Interviewer: The target is a type III toxin-antitoxin system toxin of the ToxN/AbiQ family: MNLPQNDYQILRLTEHFYNAYPDPPYREVLKKNQRAYNCLLFQTHYDFFICIPYRTEIHHPYAFHFSKTKRSKAHKSGLDYSKIIIITKTNYLDSTDAIVDKDEYNETMINLERIKKDALYYVEEYMECMNGKRKLHKKMFDRKYGFSTLQYFHKELGIEGLKQT

The starting nanobody is: EVQLVESGGGLVQPGGSLTLSCAASGFTFRFAGMAWYRQAPGKKRELVAYISAAGNTKYMDSVKGRFTISRDNAKNSVYLQMNSLRAEDTAVYYCAKPEDLLAFRYGSPDVYWGQGTLVTVSS

Here is the predicted structure of the unmutated complex.
């Protein structure tokens, strides 16, 4: 039994990425350049990478929360969908493997299909709302996506020049 | 630096087969989508086949069922298997790597090209 090895990699992002997304104005982009991302080679028609950061202190539901790791019991650790990075420029991905805790790696791999499905849904719901194909109440949209990094990747997501004012 | 080196072109009779190869260097191959284009004399260059980093493929209509694009990430190589060749397949074939994966979605002009390899299908 083989998991699809070309469906994901655990990587860091490069200095090229962080130089292209400085704060200001990209406030929601997580700034630690050693941070590991579960980078899904998305296998739909979009041909982009959905990169989901590993982090602690996730206090919202838009994430895969680890439940069986050392950090999940004390630090609310997980993969945060609200901080997803959409990558289409390959020099933004560091080709050397990132290191994550063994227990987080294992829980990621056991749940990889759920994580892929949920991450894709989070991204596609955003795209459908921004393209007018799905309607969410404004307060619900603002709660779910108001602090999301997806606002920074409209070109990559195929969202026409919608203003975020 | 991005380098793309095609090989495998030649003269073949109609109904014959050829395998084109493209050796790539200067970038992280497993992250990149790769393509084959062709250009017949006096015509514009056209996309023949595309393979994404994930292995998803797309073909122009006239080659579907006859041509197969594939990749070998261990050898940093992309291939085009061409079967049931026709006279209208005669062209210079180019390996291509987009600067940005969006290039194939939005028709971006920024693509790295190989030198090309000539395929001639003739009696």
């Amino acid at each position: 039994m083989n998991l699809p090895q070309n469906d994901y990699q655990i990587l860091r992002l490069t200095e090229h990425f962080y130089n292209a997304y400085p704060d200001p104005p990209y406030r929601e982009v997580l700034k630690k350049n050693q941070r590991a991302y579960n980078c899904l080679l998305f296998q739909t028609h979009y041909d982009f990478f959905i990169c989901i950061p590993y982090r602690t202190e996730i206090h919202h539901p838009y994430a895969f929360h680890f439940s069986k790791t050392k950090r999940s019991k004390a630090h609310k650790s997980g993969l945060d969908y609200s901080k997803i990075i959409i990558i289409t420029k390959t020099n933004y991905l560091d080709s050397t493997d990132a290191i994550v805790d063994k227990d987080e790696y294992n829980e990621t791999m056991i749940n990889l299909e759920r994580i892929k499905k949920d991450a894709l849904y989070y991204v596609e719901e955003y795209m459908e709302c921004m393209n007018g194909k799905r309607k969410l109440h404004k307060k619900m949209f603002d709660r779910k996506y108001g602090f999301s990094t997806l606002q920074y990747f409209h070109k990559e997501l195929g969202i026409e020049g919608l203003k975020q004012t | 630096e991005v380098q793309l080196v095609e090989s495998g072109g030649g003269l073949v009779q109609p109904g014959g087969s050829l395998t084109l190869s493209c050796a790539a260097s200067g970038f992280t191959f497993r992250f990149a989508g790769m393509a084959w284009y062709r250009q017949a004399p006096g015509k514009k260059r056209e996309l023949v086949a595309y393979i994404s980093a994930a292995g998803n493929t797309k073909y122009m209509d006239s080659v579907k069922g006859r041509f197969t694009i594939s990749r070998d990430n261990a050898k940093n190589s992309v291939y085009l298997q061409m079967n049931s060749l026709r006279a209208e397949d005669t062209a210079v074939y180019y390996c291509a790597k987009p600067e940005d994966l969006l290039a194939f979605r939005y028709g971006s002009p920024d693509v790295y090209w190989g030198q090309g390899t000539l395929v001639t299908v003739s009696s």

Designer: Every structure and every effect on binding here comes from computation, not measurement.

Interviewer: Rate the binder mutations A53G and L102Q as positive, negative or null for affinity.

Designer: Positive, by prediction, so this becomes the parent, the design we build on. In CDR3, L102 lies against target T88, K155 and E156. Glutamine keeps the T88 contact and hydrogen-bonds to the backbone of target D47 and E156, which a leucine side chain cannot do. In CDR2, position 53 goes from grazing target L41 to grazing Q43. The new bonds plausibly help, but both mutations arrive together and the pose shifts.

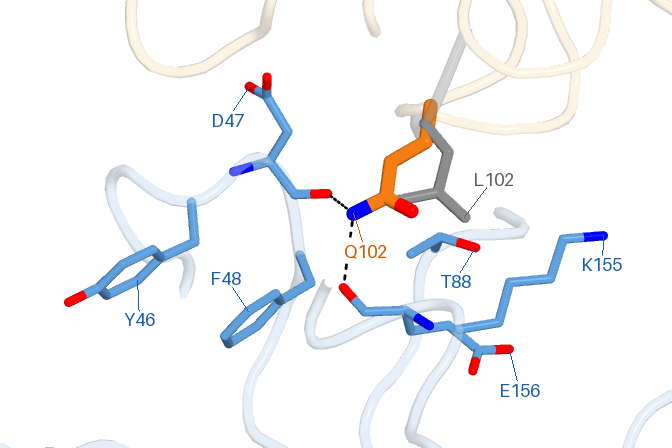
L102Q near target D47, T88 and E156, with the old side chain gray, the new one orange and target residues blue. Throughout, dashed lines are the polar contacts of just the one model drawn; some don't hold up in repeat predictions, and the text doesn't count them.

Interviewer: Should D100Y with R105N be avoided?

Designer: Yes, predicted binding drops sharply, and no reliable pose emerges. In the parent's CDR3, D100 hydrogen-bonds to target T88 and rests against K89, while R105 only brushes target Y46 and E156. Losing a small acid beside a lysine may be the greater cost.

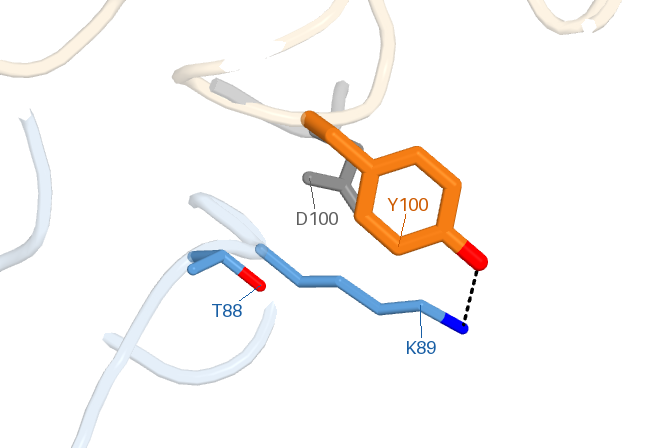
D100Y beside target T88 and K89.

Interviewer: How does binding shift, if at all, with F31E and G53Y?

Designer: Far downward in the model, which cannot place the binder with confidence. F31, in CDR1, sits against target Q9, L41 and F49. Glutamate would put a charge on that largely hydrophobic patch, and tyrosine may crowd the space near target Q43.

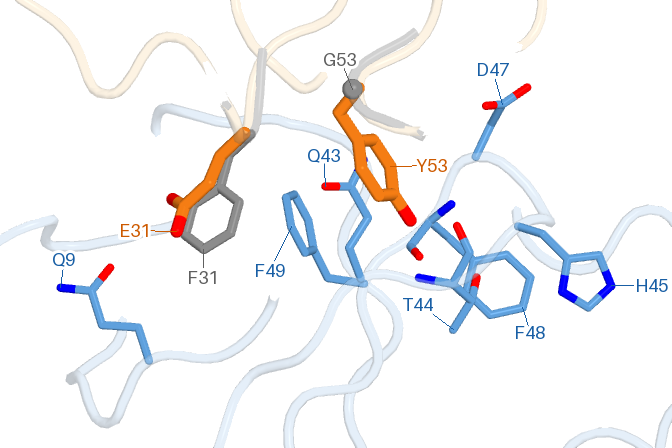
F31E and G53Y laid onto the parent's pose, near target Q9, Q43 and F49.

Interviewer: My colleague thinks G53D with R105H binds more poorly than the parent. Is that true?

Designer: Yes, it is predicted to bind much more poorly. Both positions trade faint contacts for hydrogen bonds, D53 to target Q43 and H105 to target D47. However, D53 also brings its negative charge close to D47, and that repulsion may outweigh the gains.

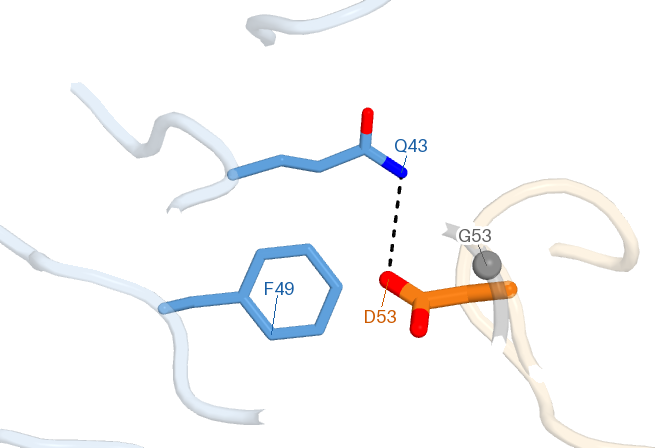
G53D with target Q43 and F49.

Interviewer: How would you rate F31L with G53P for affinity?

Designer: Null, by prediction, so the parent stays. L31 keeps target F49 but gives up Q9 and L41, while P53 now touches L41. A smaller hydrophobic residue seems tolerable at 31, at least alongside a proline that may compensate.

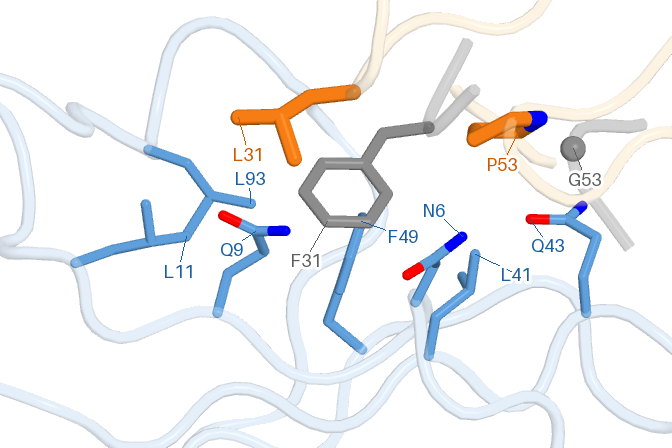
F31L and G53P among target Q9, L41, Q43 and F49.

Interviewer: Should I steer clear of S52K with Q102V?

Designer: Yes, computed binding falls a long way. In CDR2, position 52 swaps a hydrogen bond to target D47 for a salt bridge. V102 still touches target D47 and T88 but loses glutamine's bonds to the target backbone, and the binder repositions. A new charge pair apparently does not make up for those changes.

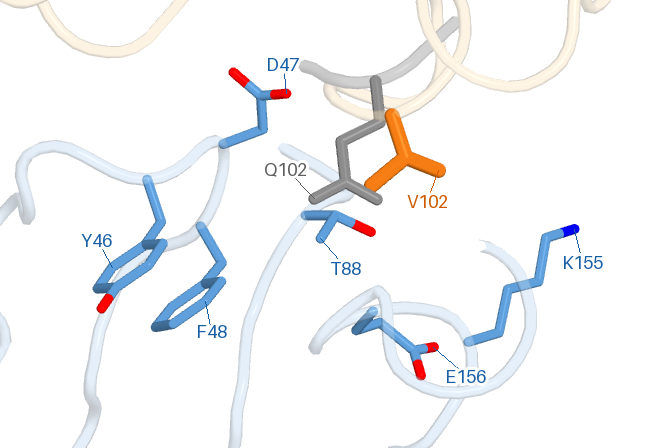
Q102V near target D47, T88 and E156.

Interviewer: Which way, if any, do G53L and L101H move binding?

Designer: Steeply downward in the prediction, with no dependable pose. The parent's L101, in CDR3, nestles against target D47, F49 and T88, and its backbone hydrogen-bonds to that of T88. A polar, rigid histidine may fit badly there, or leucine may be too large at 53.

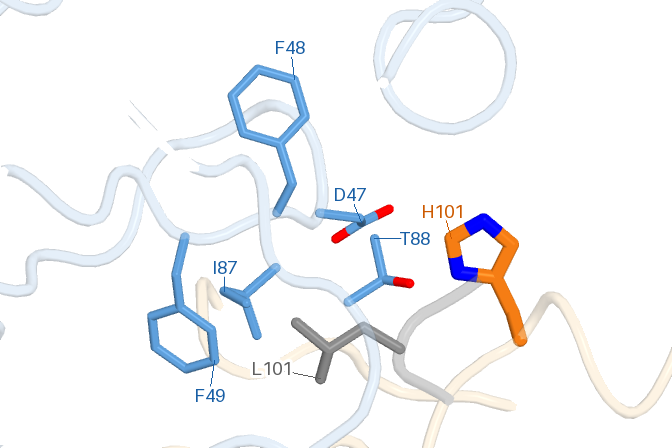
L101H laid onto the parent's pose, beside target D47, F49 and T88.

Interviewer: For A54N with Y106Q, my colleague expects weaker binding than the parent's. Do you agree?

Designer: No, predicted binding is comparable, and neither mutation is kept. In CDR2, A54 skims target Q43 and T44, whereas asparagine settles against Q43. In CDR3, Y106 leans on target K155, which glutamine hardly reaches. A small gain and loss may cancel, or neither may matter much.

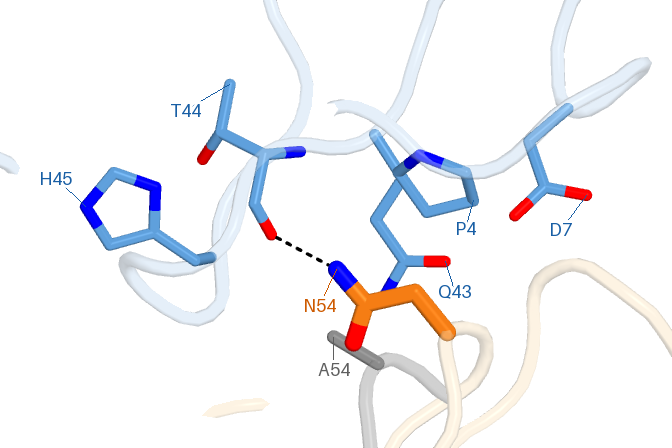
A54N near target Q43, T44 and H45.

Interviewer: Is R30S with Q102E positive, negative or null?

Designer: Strongly negative, as computed, and the pose is uncertain. Serine removes the long CDR1 side chain that hydrogen-bonds to the backbone of target N6. Glutamate has glutamine's shape, but its side chain cannot donate hydrogen bonds and would sit near the target's acidic D47 and E156. Either mutation could be responsible.

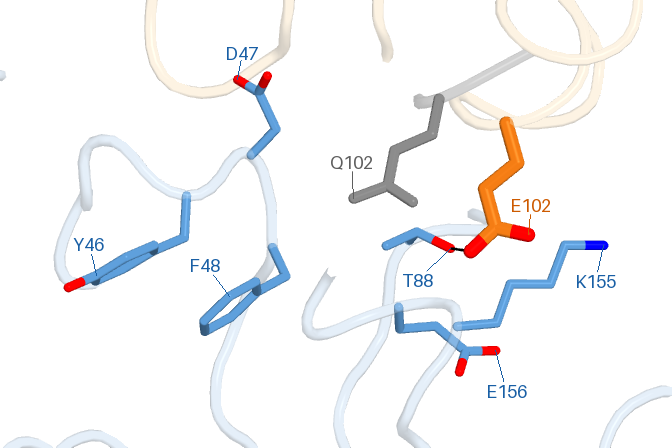
Q102E beside target D47, T88 and E156.

Interviewer: Is T28H with Q102Y a pair to avoid?

Designer: Yes, expected binding is far weaker, without a trustworthy pose. T28, in CDR1, makes only glancing contact with target S95. That points suspicion at 102, where a bulky ring probably cannot reproduce glutamine's bonds to the target backbone.

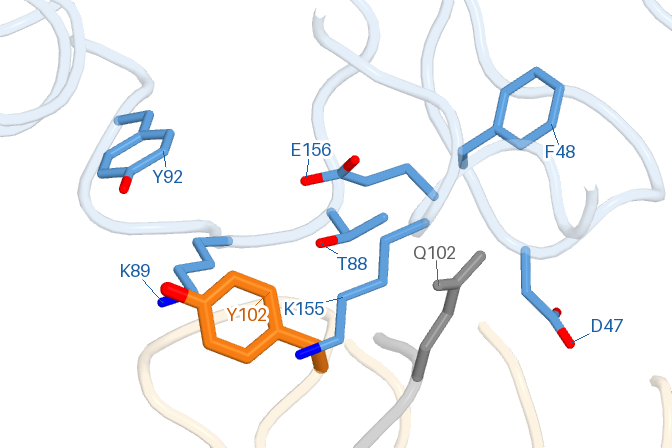
Q102Y laid onto the parent's pose, near target D47, T88 and E156.

Interviewer: Can you tell me how binding shifts with A54Y and K58Y?

Designer: Upward, by prediction, and this is the new parent. Where alanine scarcely reaches the target, Y54 spreads across its L3, Q43, T44 and H45. Binder N56 also gains packing against target D47, while binder L101 loses it. Position 58, also in CDR2, has no lasting contact before or after. The ring at 54 is therefore the likelier cause, though this round does not isolate it.

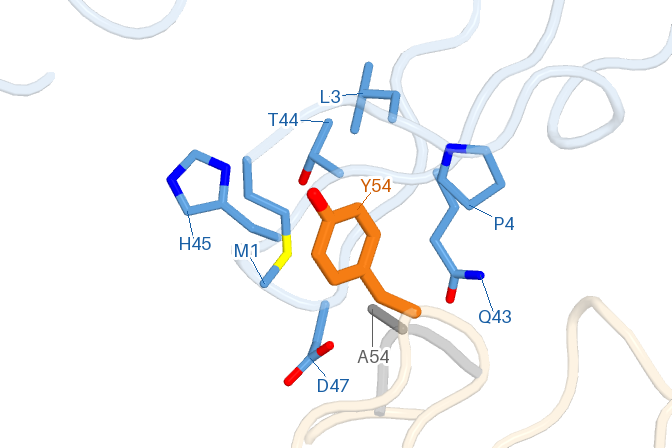
A54Y among target L3, Q43, T44 and H45.

Interviewer: Is it true, as my colleague thinks, that Y54N with N56S binds more poorly than this parent?

Designer: Yes, far more poorly in the model. The pose moves, and N54 hydrogen-bonds to target D7 and touches L41 in place of tyrosine's broad contact. N56 hydrogen-bonds to target D47 and the H45 backbone, whereas serine merely grazes target T44. Asparagine at 54 looks comparable to alanine in the earlier round, so losing the ring may be only part of the damage.

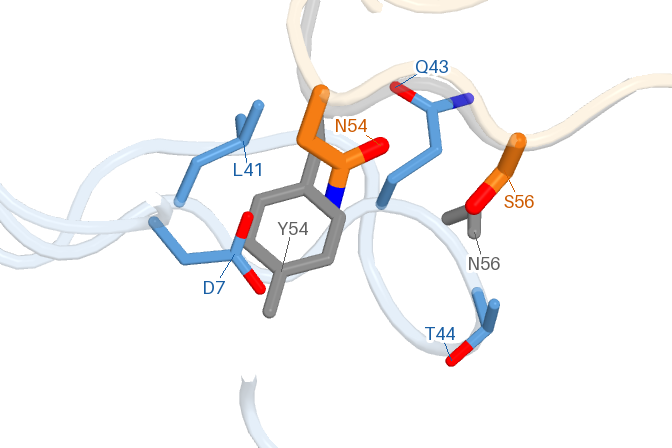
Y54N and N56S near target D7, L41, Q43 and T44, with the parent laid onto the new pose.

Interviewer: Rate R30Q with F31R for affinity.

Designer: Heavily negative, by prediction, with no convincing placement. In this parent R30 touches the target only lightly, while F31 covers target D7, Q9, L41 and F49. As with glutamate, a charge at 31 probably suits the hydrophobic part of that patch poorly.

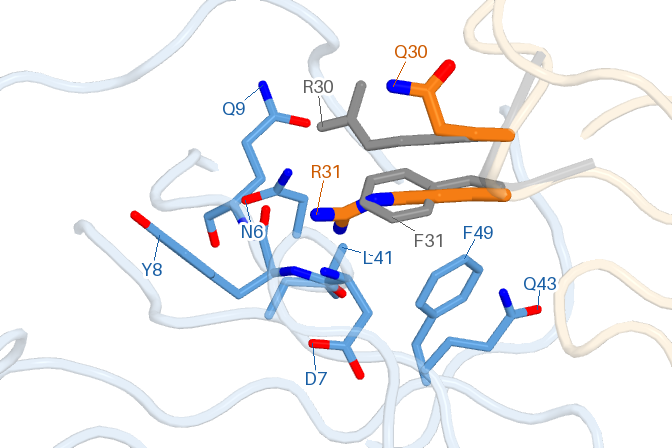
R30Q and F31R laid onto the parent's pose, near target D7, Q9, L41 and F49.

Interviewer: Should D100H with L101Q be avoided?

Designer: Yes, modelled binding drops greatly, and no pose is reliable. In the parent, both residues hydrogen-bond to target T88, with D100 against target K89 and L101 against target F49. Removing the acid and the hydrophobic side chain together may unseat this stretch of CDR3.

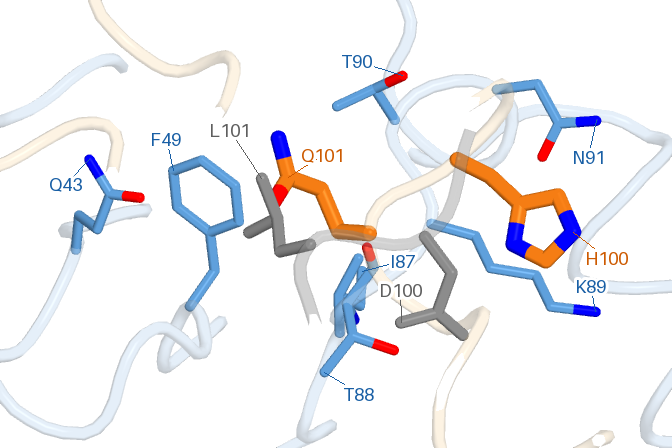
D100H and L101Q laid onto the parent's pose, beside target F49, T88 and K89.

Interviewer: How does binding change, if at all, with Y54K and D100Q?

Designer: It is predicted to fall sharply, leaving the pose unresolved. Lysine lacks the flat ring that covers target L3 and Q43 through H45, and glutamine removes the negative charge beside target K89. Either loss could matter.

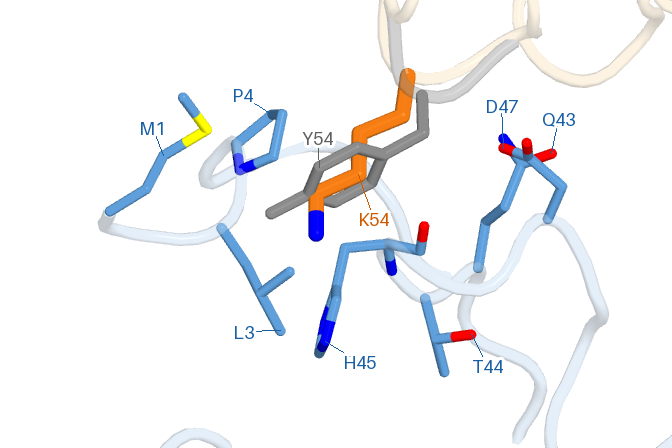
Y54K laid onto the parent's pose, near target L3, Q43, T44 and H45.

Interviewer: Which design comes out best overall?

Designer: The one carrying A53G, A54Y, K58Y and L102Q. It is predicted to bind far better than the start, with moderate confidence in its interface.

Its sequence is: EVQLVESGGGLVQPGGSLTLSCAASGFTFRFAGMAWYRQAPGKKRELVAYISGYGNTYYMDSVKGRFTISRDNAKNSVYLQMNSLRAEDTAVYYCAKPEDLQAFRYGSPDVYWGQGTLVTVSS

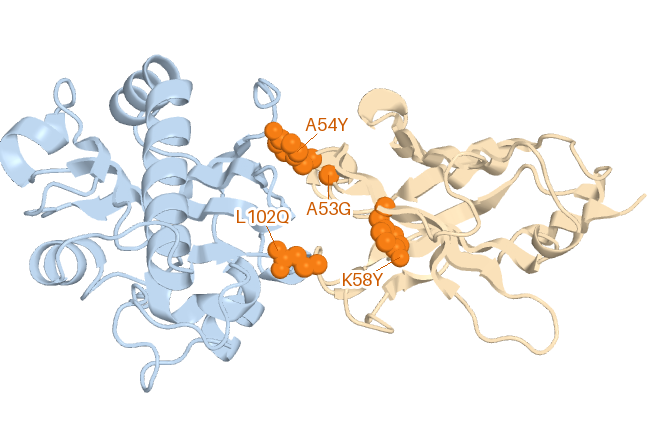
The final complex, with the target pale blue, the binder pale orange and side chains that differ from the start as orange spheres.

Interviewer: What does this target want from a binder?

Designer: The predictions favor hydrophobic residues at binder positions 31 and 101, around target F49, and an aromatic ring at 54 over target L3 and Q43 through H45. They favor neutral hydrogen-bonding side chains around target D47: binder S52, N56 and Q102, the last reaching the backbone of target Y46, D47 and E156. An aspartate at binder 100 suits target T88 and K89. In the final model, binder K97 and E99 also bond to target T90, and binder R105 forms a salt bridge with target D47.

They disfavor charge at binder 31, large or acidic residues at 53, polar replacements for L101, losing D100, and valine, glutamate or tyrosine at 102. Because every round pairs two mutations, each of these preferences remains an inference.